# Edits to a minibinder against a DnaB-like helicase N-terminal domain

The target was a DnaB-like helicase N-terminal domain-containing protein from Pseudomonadota.

Target sequence: RSAPHNIEAEQGLLGAILVNNDAFYRVSDFLEPKHFFEPLHQTIYETASSLIRMGKVATPVTLKTFLPADTDISGMTISQYL

Starting binder sequence: SSDYIDKLIKRVIDFRKRYRKREDSEKLMREVEEFLKYLKKLLKKMGEDEGDEDYIIIMALINILENLLESLRAQQ

Modelled complex:
Amino acid sequence: RSAPHNIEAEQGLLGAILVNNDAFYRVSDFLEPKHFFEPLHQTIYETASSLIRMGKVATPVTLKTFLPADTDISGMTISQYL
Amino acid sequence: SSDYIDKLIKRVIDFRKRYRKREDSEKLMREVEEFLKYLKKLLKKMGEDEGDEDYIIIMALINILENLLESLRAQQ
Repeated sequence: RSAPHNIEAEQGLLGAILVNNDAFYRVSDFLEPKHFFEPLHQTIYETASSLIRMGKVATPVTLKTFLPADTDISGMTISQYL
Repeated sequence: SSDYIDKLIKRVIDFRKRYRKREDSEKLMREVEEFLKYLKKLLKKMGEDEGDEDYIIIMALINILENLLESLRAQQ
């Protein structure tokens, strides 16, 4: 019966990072994948982190290419989901 | 300005250290709840600005504190 109390906030945080990748470096010292309640959000953060550390731009479009093949976002694009 | 944000970050990091040290979980939980309320009020005052790094940092701190609070409640 417990509702996921932080899902929308987690979506917003991930969306903000994808809008402003420079913010990743401000949070990366203390924000880890385990801090996300939703497993999909952990995967998104891990993937975005990898792209940004490699010097690539993490966006909803680039993220789609690098997410694990079995990632399920219920038929939505990453942009629609975030 | 950024000095004030650094202090918020340090406070959250301290909460995590105290959790790892198995400090009195009831006292720690109350302090986490109070600081979480403070950060949420601060975020509302700032307004939605997804390009502002300070806004994103506070969103991240809130997310971390909610995760920590869930862990603390599970210990009760």

No binding measurements entered this work, and every structure and outcome described here is a computed prediction.

## E50A/I56F/N63Q

Predicted binding with E50A/I56F/N63Q worsened sharply, and the mutant could not be placed reliably on the target. In the parent, here the starting binder, loop residue Glu50 only grazed the target. On helix 3, Ile56 lay against the target's Ala16 and Ala23, while Asn63 packed on Leu13 and hydrogen-bonded to the His35 backbone. A bulky ring at 56 or a longer amide at 63 could have spoiled these fits, but their effects could not be separated.

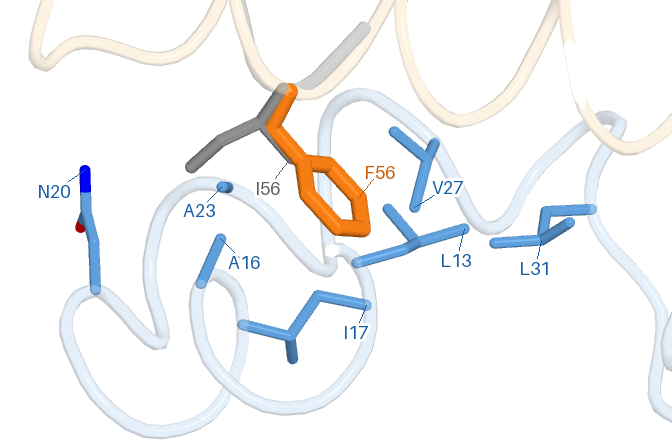
I56F laid onto the parent's pose near Ala16 and Ala23, with the old side chain gray, the new one orange and target residues blue. Dashes in these pictures mark polar contacts in a single prediction; only those that persist from model to model count as bonds in the text.

## A60D

For the A60D mutant, the modelled interface bound far worse, with no dependable pose. The parent's Ala60, on helix 3, nestled against the target's Leu13, Val27 and Leu31. Aspartate would bring a charge into this hydrophobic patch, probably losing its water without gaining a partner.

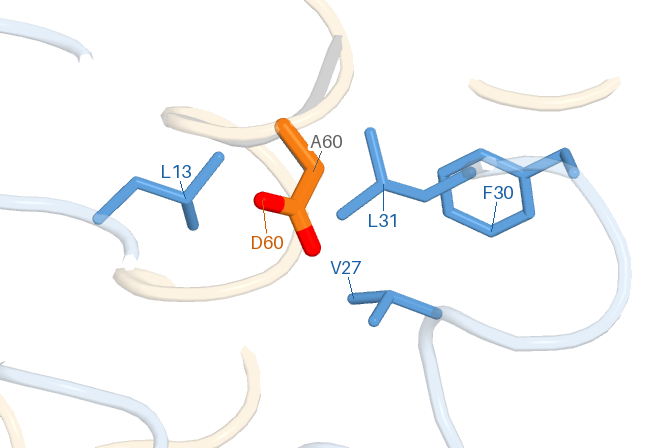
A60D laid onto the parent's pose beside the target's Leu13, Val27, Phe30 and Leu31.

## A60F

With A60F engineered into the binder, the target was predicted to find it a looser partner. Again, no trustworthy pose emerged. Phenylalanine matched the hydrophobic character of the target's Leu13, Val27 and Leu31, so the likely difficulty was fitting a ring where a methyl group had sat.

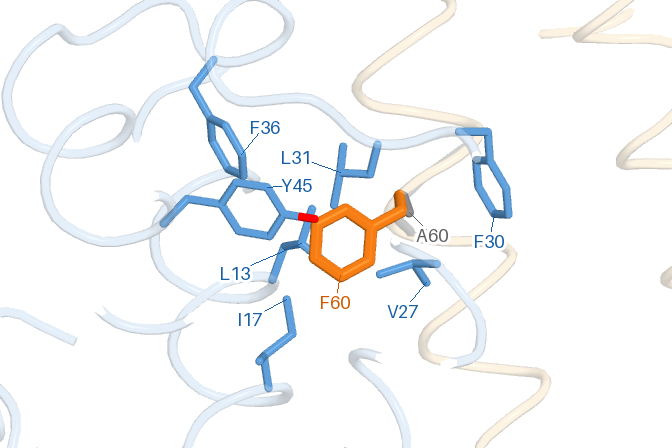
A60F laid onto the parent's pose among target residues including Leu13, Val27 and Leu31.

## I13K

Computed binding with I13K improved greatly, and this mutant became the parent. Ile13, on the binder's helix 1, had made no lasting contact with the target. Lys13 formed a salt bridge with the target's Asp29 and packed on Phe30. Lysine seemed well suited to this spot, since its hydrocarbon stem could rest on the ring while its charged tip reached the neighbouring carboxylate.

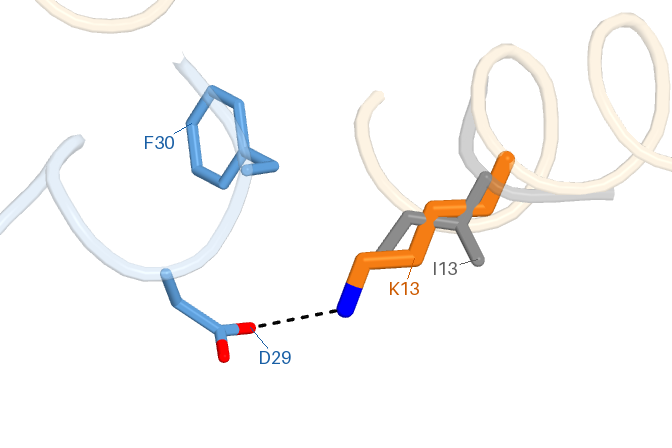
I13K with the target's Asp29 and Phe30.

## E66Y

For the E66Y mutant, the interface was predicted to bind much as before, and the parent was retained. Glu66, on helix 3, had only brushed the target's Asn6, whereas Tyr66 packed on both His5 and Asn6. The added contact near the target's N-terminus apparently counted for little.

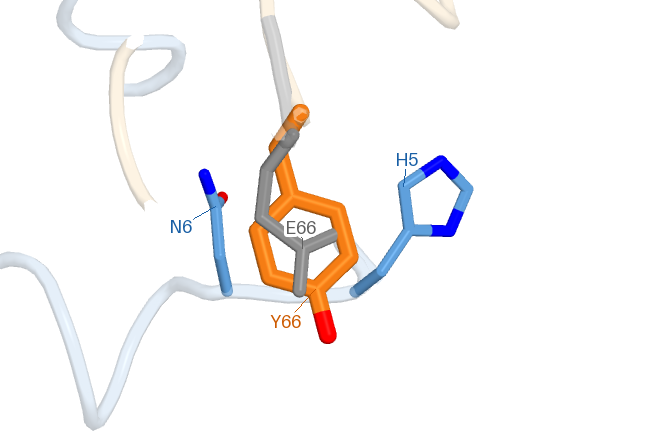
E66Y with the target's His5 and Asn6.

## M59Q

M59Q was expected to leave the binder an essentially unchanged partner, and it was not kept. Met59, on helix 3, had packed on the target's Gly12 and Leu13, but the more polar glutamine only skimmed these residues and Ala16. Elsewhere, the binder's Ala60 lost contact with Leu31 and its Asp6 gained a salt bridge with Arg26. Either these changes offset one another or the methionine's packing mattered little.

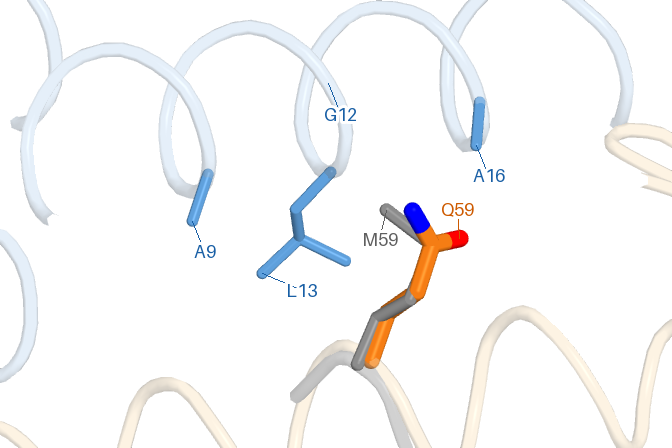
M59Q with the target's Ala9, Gly12, Leu13 and Ala16.

## E50M/A60W/E70M

Predicted binding with E50M/A60W/E70M fell steeply, leaving no reliable pose. In the parent, Glu50 and Glu70 made only glancing contact with the target's Ala16 and Phe37, respectively. Tryptophan in place of the closely packed Ala60 was the likeliest cause, given the phenylalanine result, although it was not tested alone.

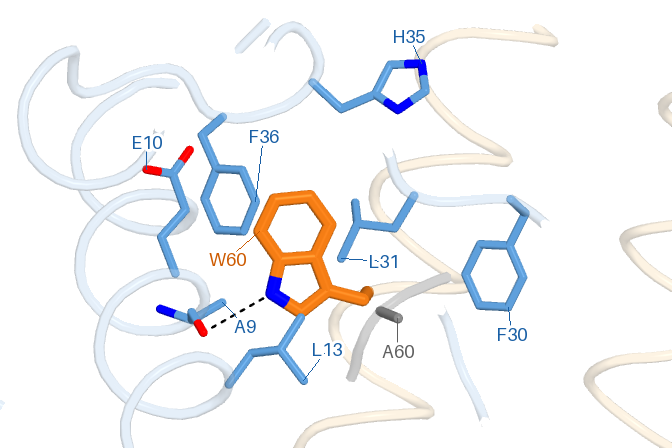
A60W among target residues including Leu13, Phe30, Leu31 and Phe36.

## E53K/N63D/E66K

For the E53K/N63D/E66K mutant, the computed interface bound far worse, and its geometry was uncertain. The parent's Glu53, on helix 3, had packed on the target's Arg26 and formed a salt bridge with it, so lysine would set like charges together. Aspartate at 63 would lack the amide donor that probably served the hydrogen bond to the His35 backbone. Either could have been costly, and a contribution from Lys66 could not be excluded.

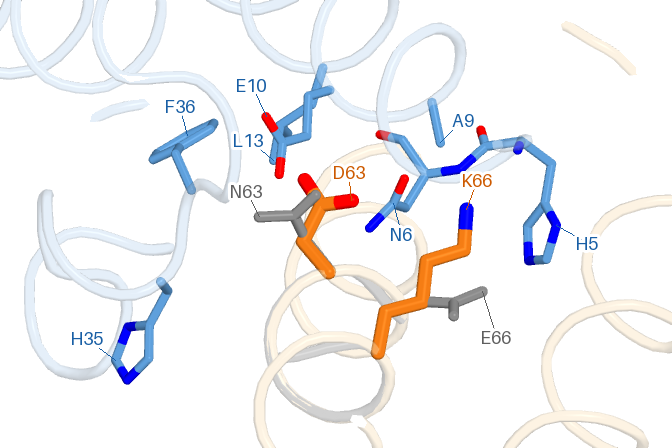
N63D and E66K laid onto the parent's pose near the target's His5, Asn6, Leu13 and His35.

## K13A/I56Q/M59T

With K13A/I56Q/M59T, the target was predicted to find the binder a much looser partner. No credible pose was obtained. Alanine could not reproduce Lys13's salt bridge to the target's Asp29, and polar side chains replaced Ile56 and Met59 over the largely nonpolar surface of Gly12, Leu13, Ala16 and Ala23. Losses on both binder helices may have compounded one another.

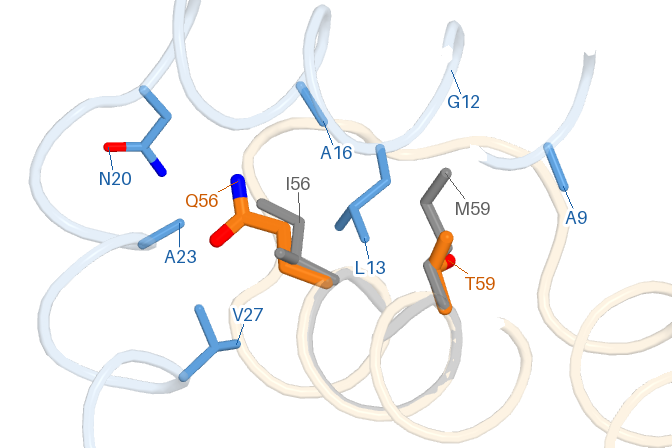
I56Q and M59T laid onto the parent's pose near the target's Gly12, Leu13, Ala16 and Ala23.

## A60M

Modelled binding with A60M worsened. Met60 kept alanine's contacts with the target's Leu13 and Leu31 but reached Phe36 instead of Val27, and the binder shifted. Its Ile56 moved from Ala16 and Ala23 to Leu13, its Ile57 left Arg26, and its Glu50 came up against the like-charged Glu8. Even a flexible hydrophobic side chain thus seemed too large to let helix 3 keep its seat.

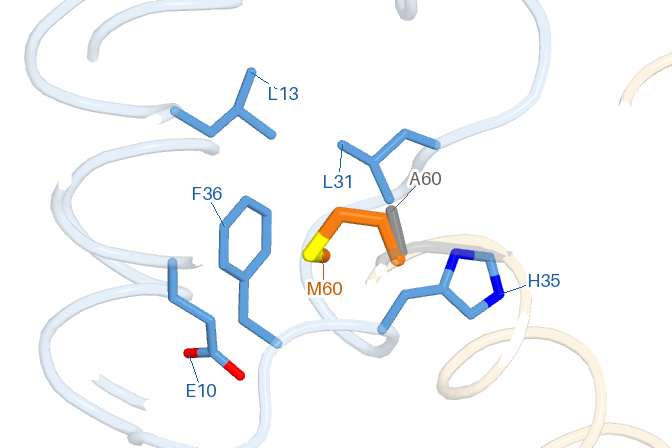
A60M with the parent laid onto the new pose, beside the target's Leu13, Leu31 and Phe36.

## E70N

For the E70N mutant, the interface was predicted to bind about equally well, and the edit was set aside. Glu70, late in helix 3, had scarcely reached the target's Phe37, and Asn70 made no persistent contact. Neither the charge nor that faint touch appeared important.

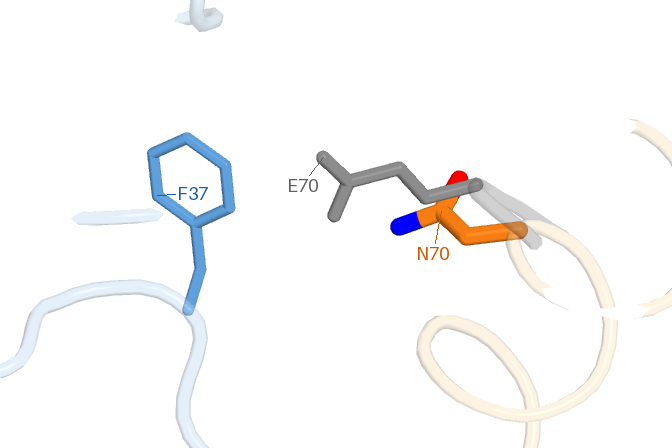
E70N with the target's Phe37.

## L61K/I64T/E66Y

L61K/I64T/E66Y was expected to make the binder a far looser partner. Lys61 still lay on the target's Phe30, as leucine had, but Thr64 lost isoleucine's packing on Phe30, Leu31 and His35. The pose shifted, and despite some new contacts elsewhere, helix 1 gave up Ile9's packing on Phe30, Lys13's salt bridge to Asp29 and Arg16's hydrogen bond to the Phe30 backbone. Tyr66 again met His5 and Asn6 and had been neutral alone, which pointed to the added polarity at 61, 64 or both.

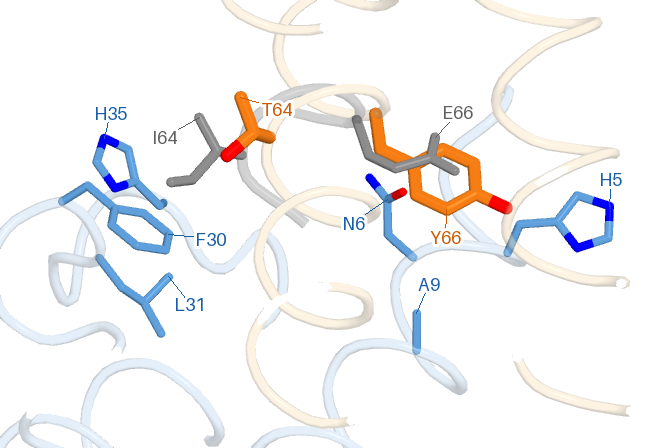
E66Y and I64T with target residues including His5, Asn6, Phe30, Leu31 and His35.

## I56V

Predicted binding with I56V held, and the parent stayed in place. Valine packed on the target's Ala16 and Ala23 just as isoleucine had. A slightly shorter branched hydrophobic side chain evidently sufficed to cover these small residues.

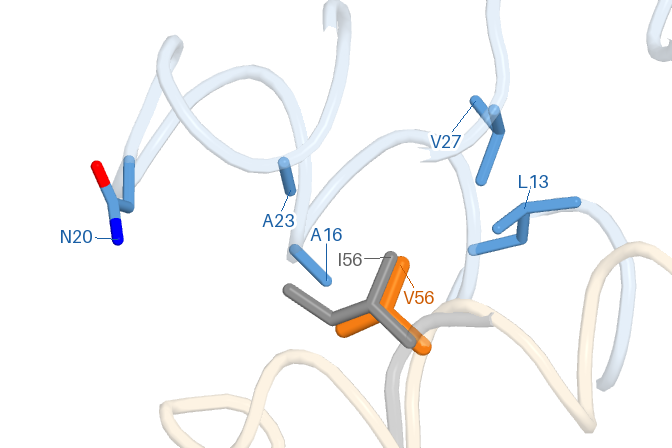
I56V among target residues including Ala16 and Ala23.

## I9Y

For the I9Y mutant, the modelled interface bound far worse. Tyr9, on helix 1, packed on the target's Phe30 as Ile9 had, and the binder's Ala60 also came to touch that ring. However, Lys13 lost its salt bridge with Asp29, and Arg16 lost both its salt bridge with Glu32 and its hydrogen bond to the Phe30 backbone. The larger side chain probably held helix 1 away from its polar partners.

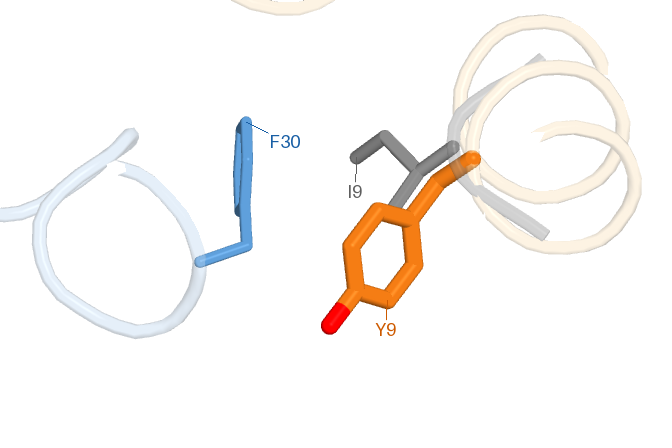
I9Y with the target's Phe30.

## N67Y

With N67Y, the target was predicted to find the binder a tighter partner, and the mutant became the new parent. Asn67, on helix 3, had packed on the target's His35 and hydrogen-bonded to the Lys34 backbone. Tyr67 gave up that bond and packed on both residues. Its broad face, resting against the histidine and lysine, may have more than repaid the lost hydrogen bond.

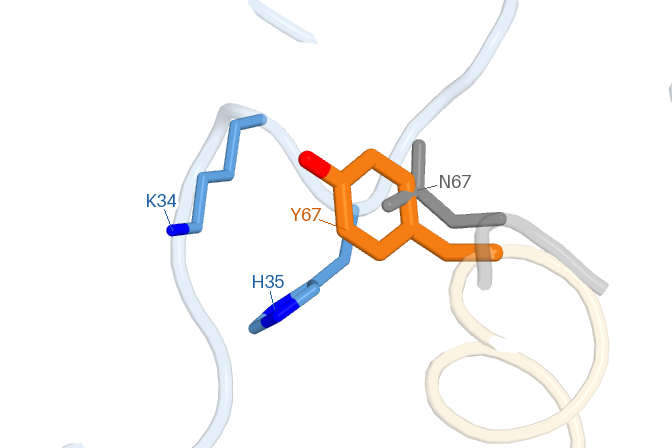
N67Y with the target's Lys34 and His35.

## R16M/E48G/I64V

Computed binding with R16M/E48G/I64V improved, and all three edits passed into the parent. Met16 exchanged arginine's polar links to the target's Glu32 and Phe30 backbone for packing on Phe30. Val64 preserved isoleucine's contacts with Phe30, Leu31 and His35, and loop position 48 had no stable contact before or after. The binder's Ala60 gained contact with Phe30 as Lys13 lost it. Closer hydrophobic packing around that ring was a plausible explanation, but no single edit could be credited.

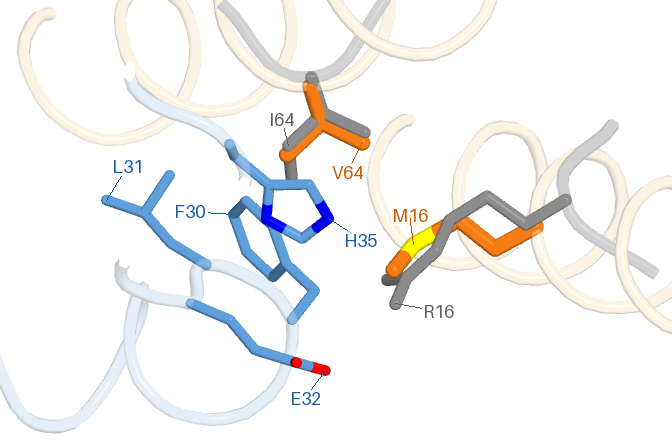
I64V and R16M with the target's Phe30, Leu31, Glu32 and His35.

## I9F

For the I9F mutant, the interface was predicted to bind worse. Phe9 maintained contact with the target's Phe30, but the binder's Met16 left that ring, and the salt bridges from Asp6 to Arg26 and from Lys13 to Asp29 disappeared. Because phenylalanine lacks tyrosine's hydroxyl, aromatic bulk was the likely problem shared by both edits at this position.

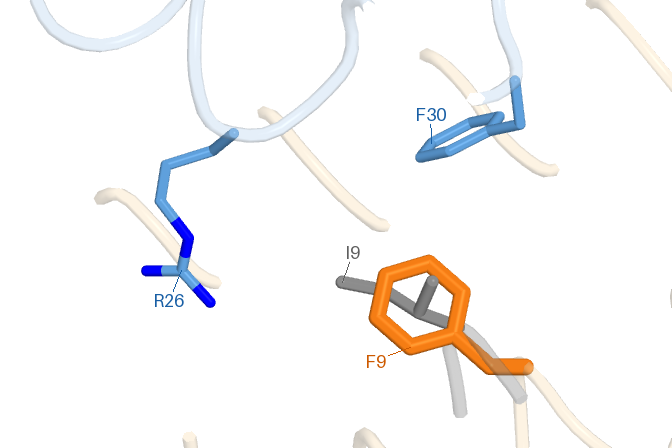
I9F with the target's Arg26 and Phe30.

## Y67R

Y67R was expected to make the binder neither a tighter nor a looser partner, so tyrosine was retained. Arg67 stayed on the target's His35 while exchanging Lys34 for Phe37. Its long side chain and flat guanidinium group could presumably supply comparable packing, suggesting that a large contact surface mattered more here than an aromatic ring.

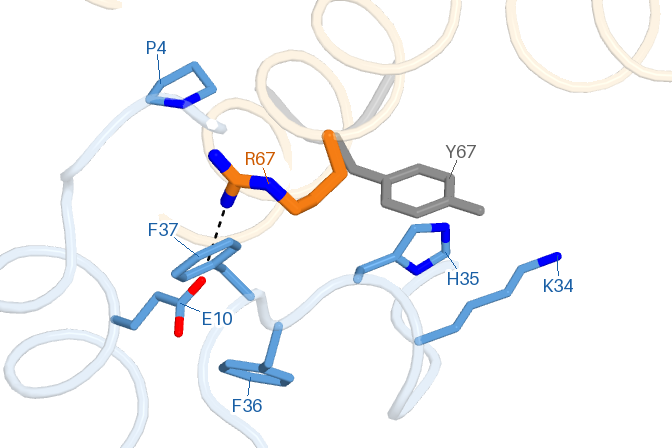
Y67R among target residues including Lys34, His35 and Phe37.

## E66L

Predicted binding with E66L was about the same, and the edit was not adopted. Leu66, like glutamate, only grazed the target's Asn6. Together with E66Y, this suggested a peripheral position with little chemical preference.

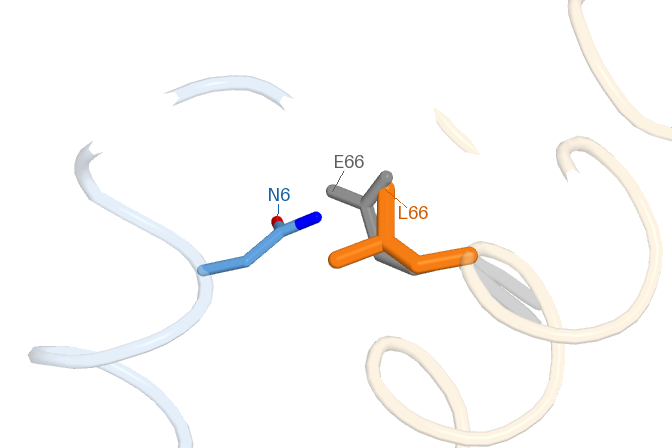
E66L with the target's Asn6.

## The final design and the target's preferences

The best design carried I13K, R16M, E48G, I64V and N67Y. It was predicted to bind far better than the starting binder, through a confidently modelled interface.

Final binder sequence: SSDYIDKLIKRVKDFMKRYRKREDSEKLMREVEEFLKYLKKLLKKMGGDEGDEDYIIIMALINVLEYLLESLRAQQ

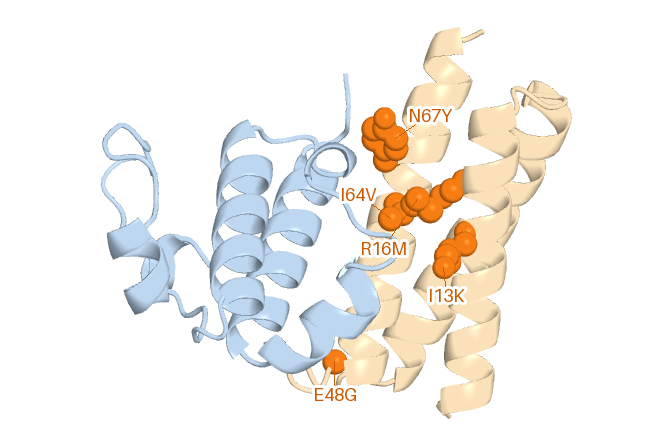
The whole final complex, with the target pale blue, the binder pale orange and side chains that differ from the start shown as orange spheres.

The predictions favored a close hydrophobic fit along binder helix 3. Position 60 was best left as alanine against the target's Leu13, Val27 and Phe30, while isoleucine or valine served at 56 and 64. The target's Phe30 was the hub, also contacted by the binder's Ile9, Met16, Leu61 and Val64. A large side chain, tyrosine or arginine, suited position 67 over His35.

Around this core, the predictions favored Lys13 opposite the target's Asp29, the largest single gain. The binder's Asp6 and Glu53 paired with Arg26, and Asn63 bonded to the His35 backbone, although these positions were never tested individually. Positions 59, 66 and 70 tolerated the single edits tried. The changes to avoid were bulk or negative charge at 60, aromatic rings at 9 and, on the less direct evidence of combined edits, polar side chains at 56, 61 and 64 or a positive charge facing Arg26.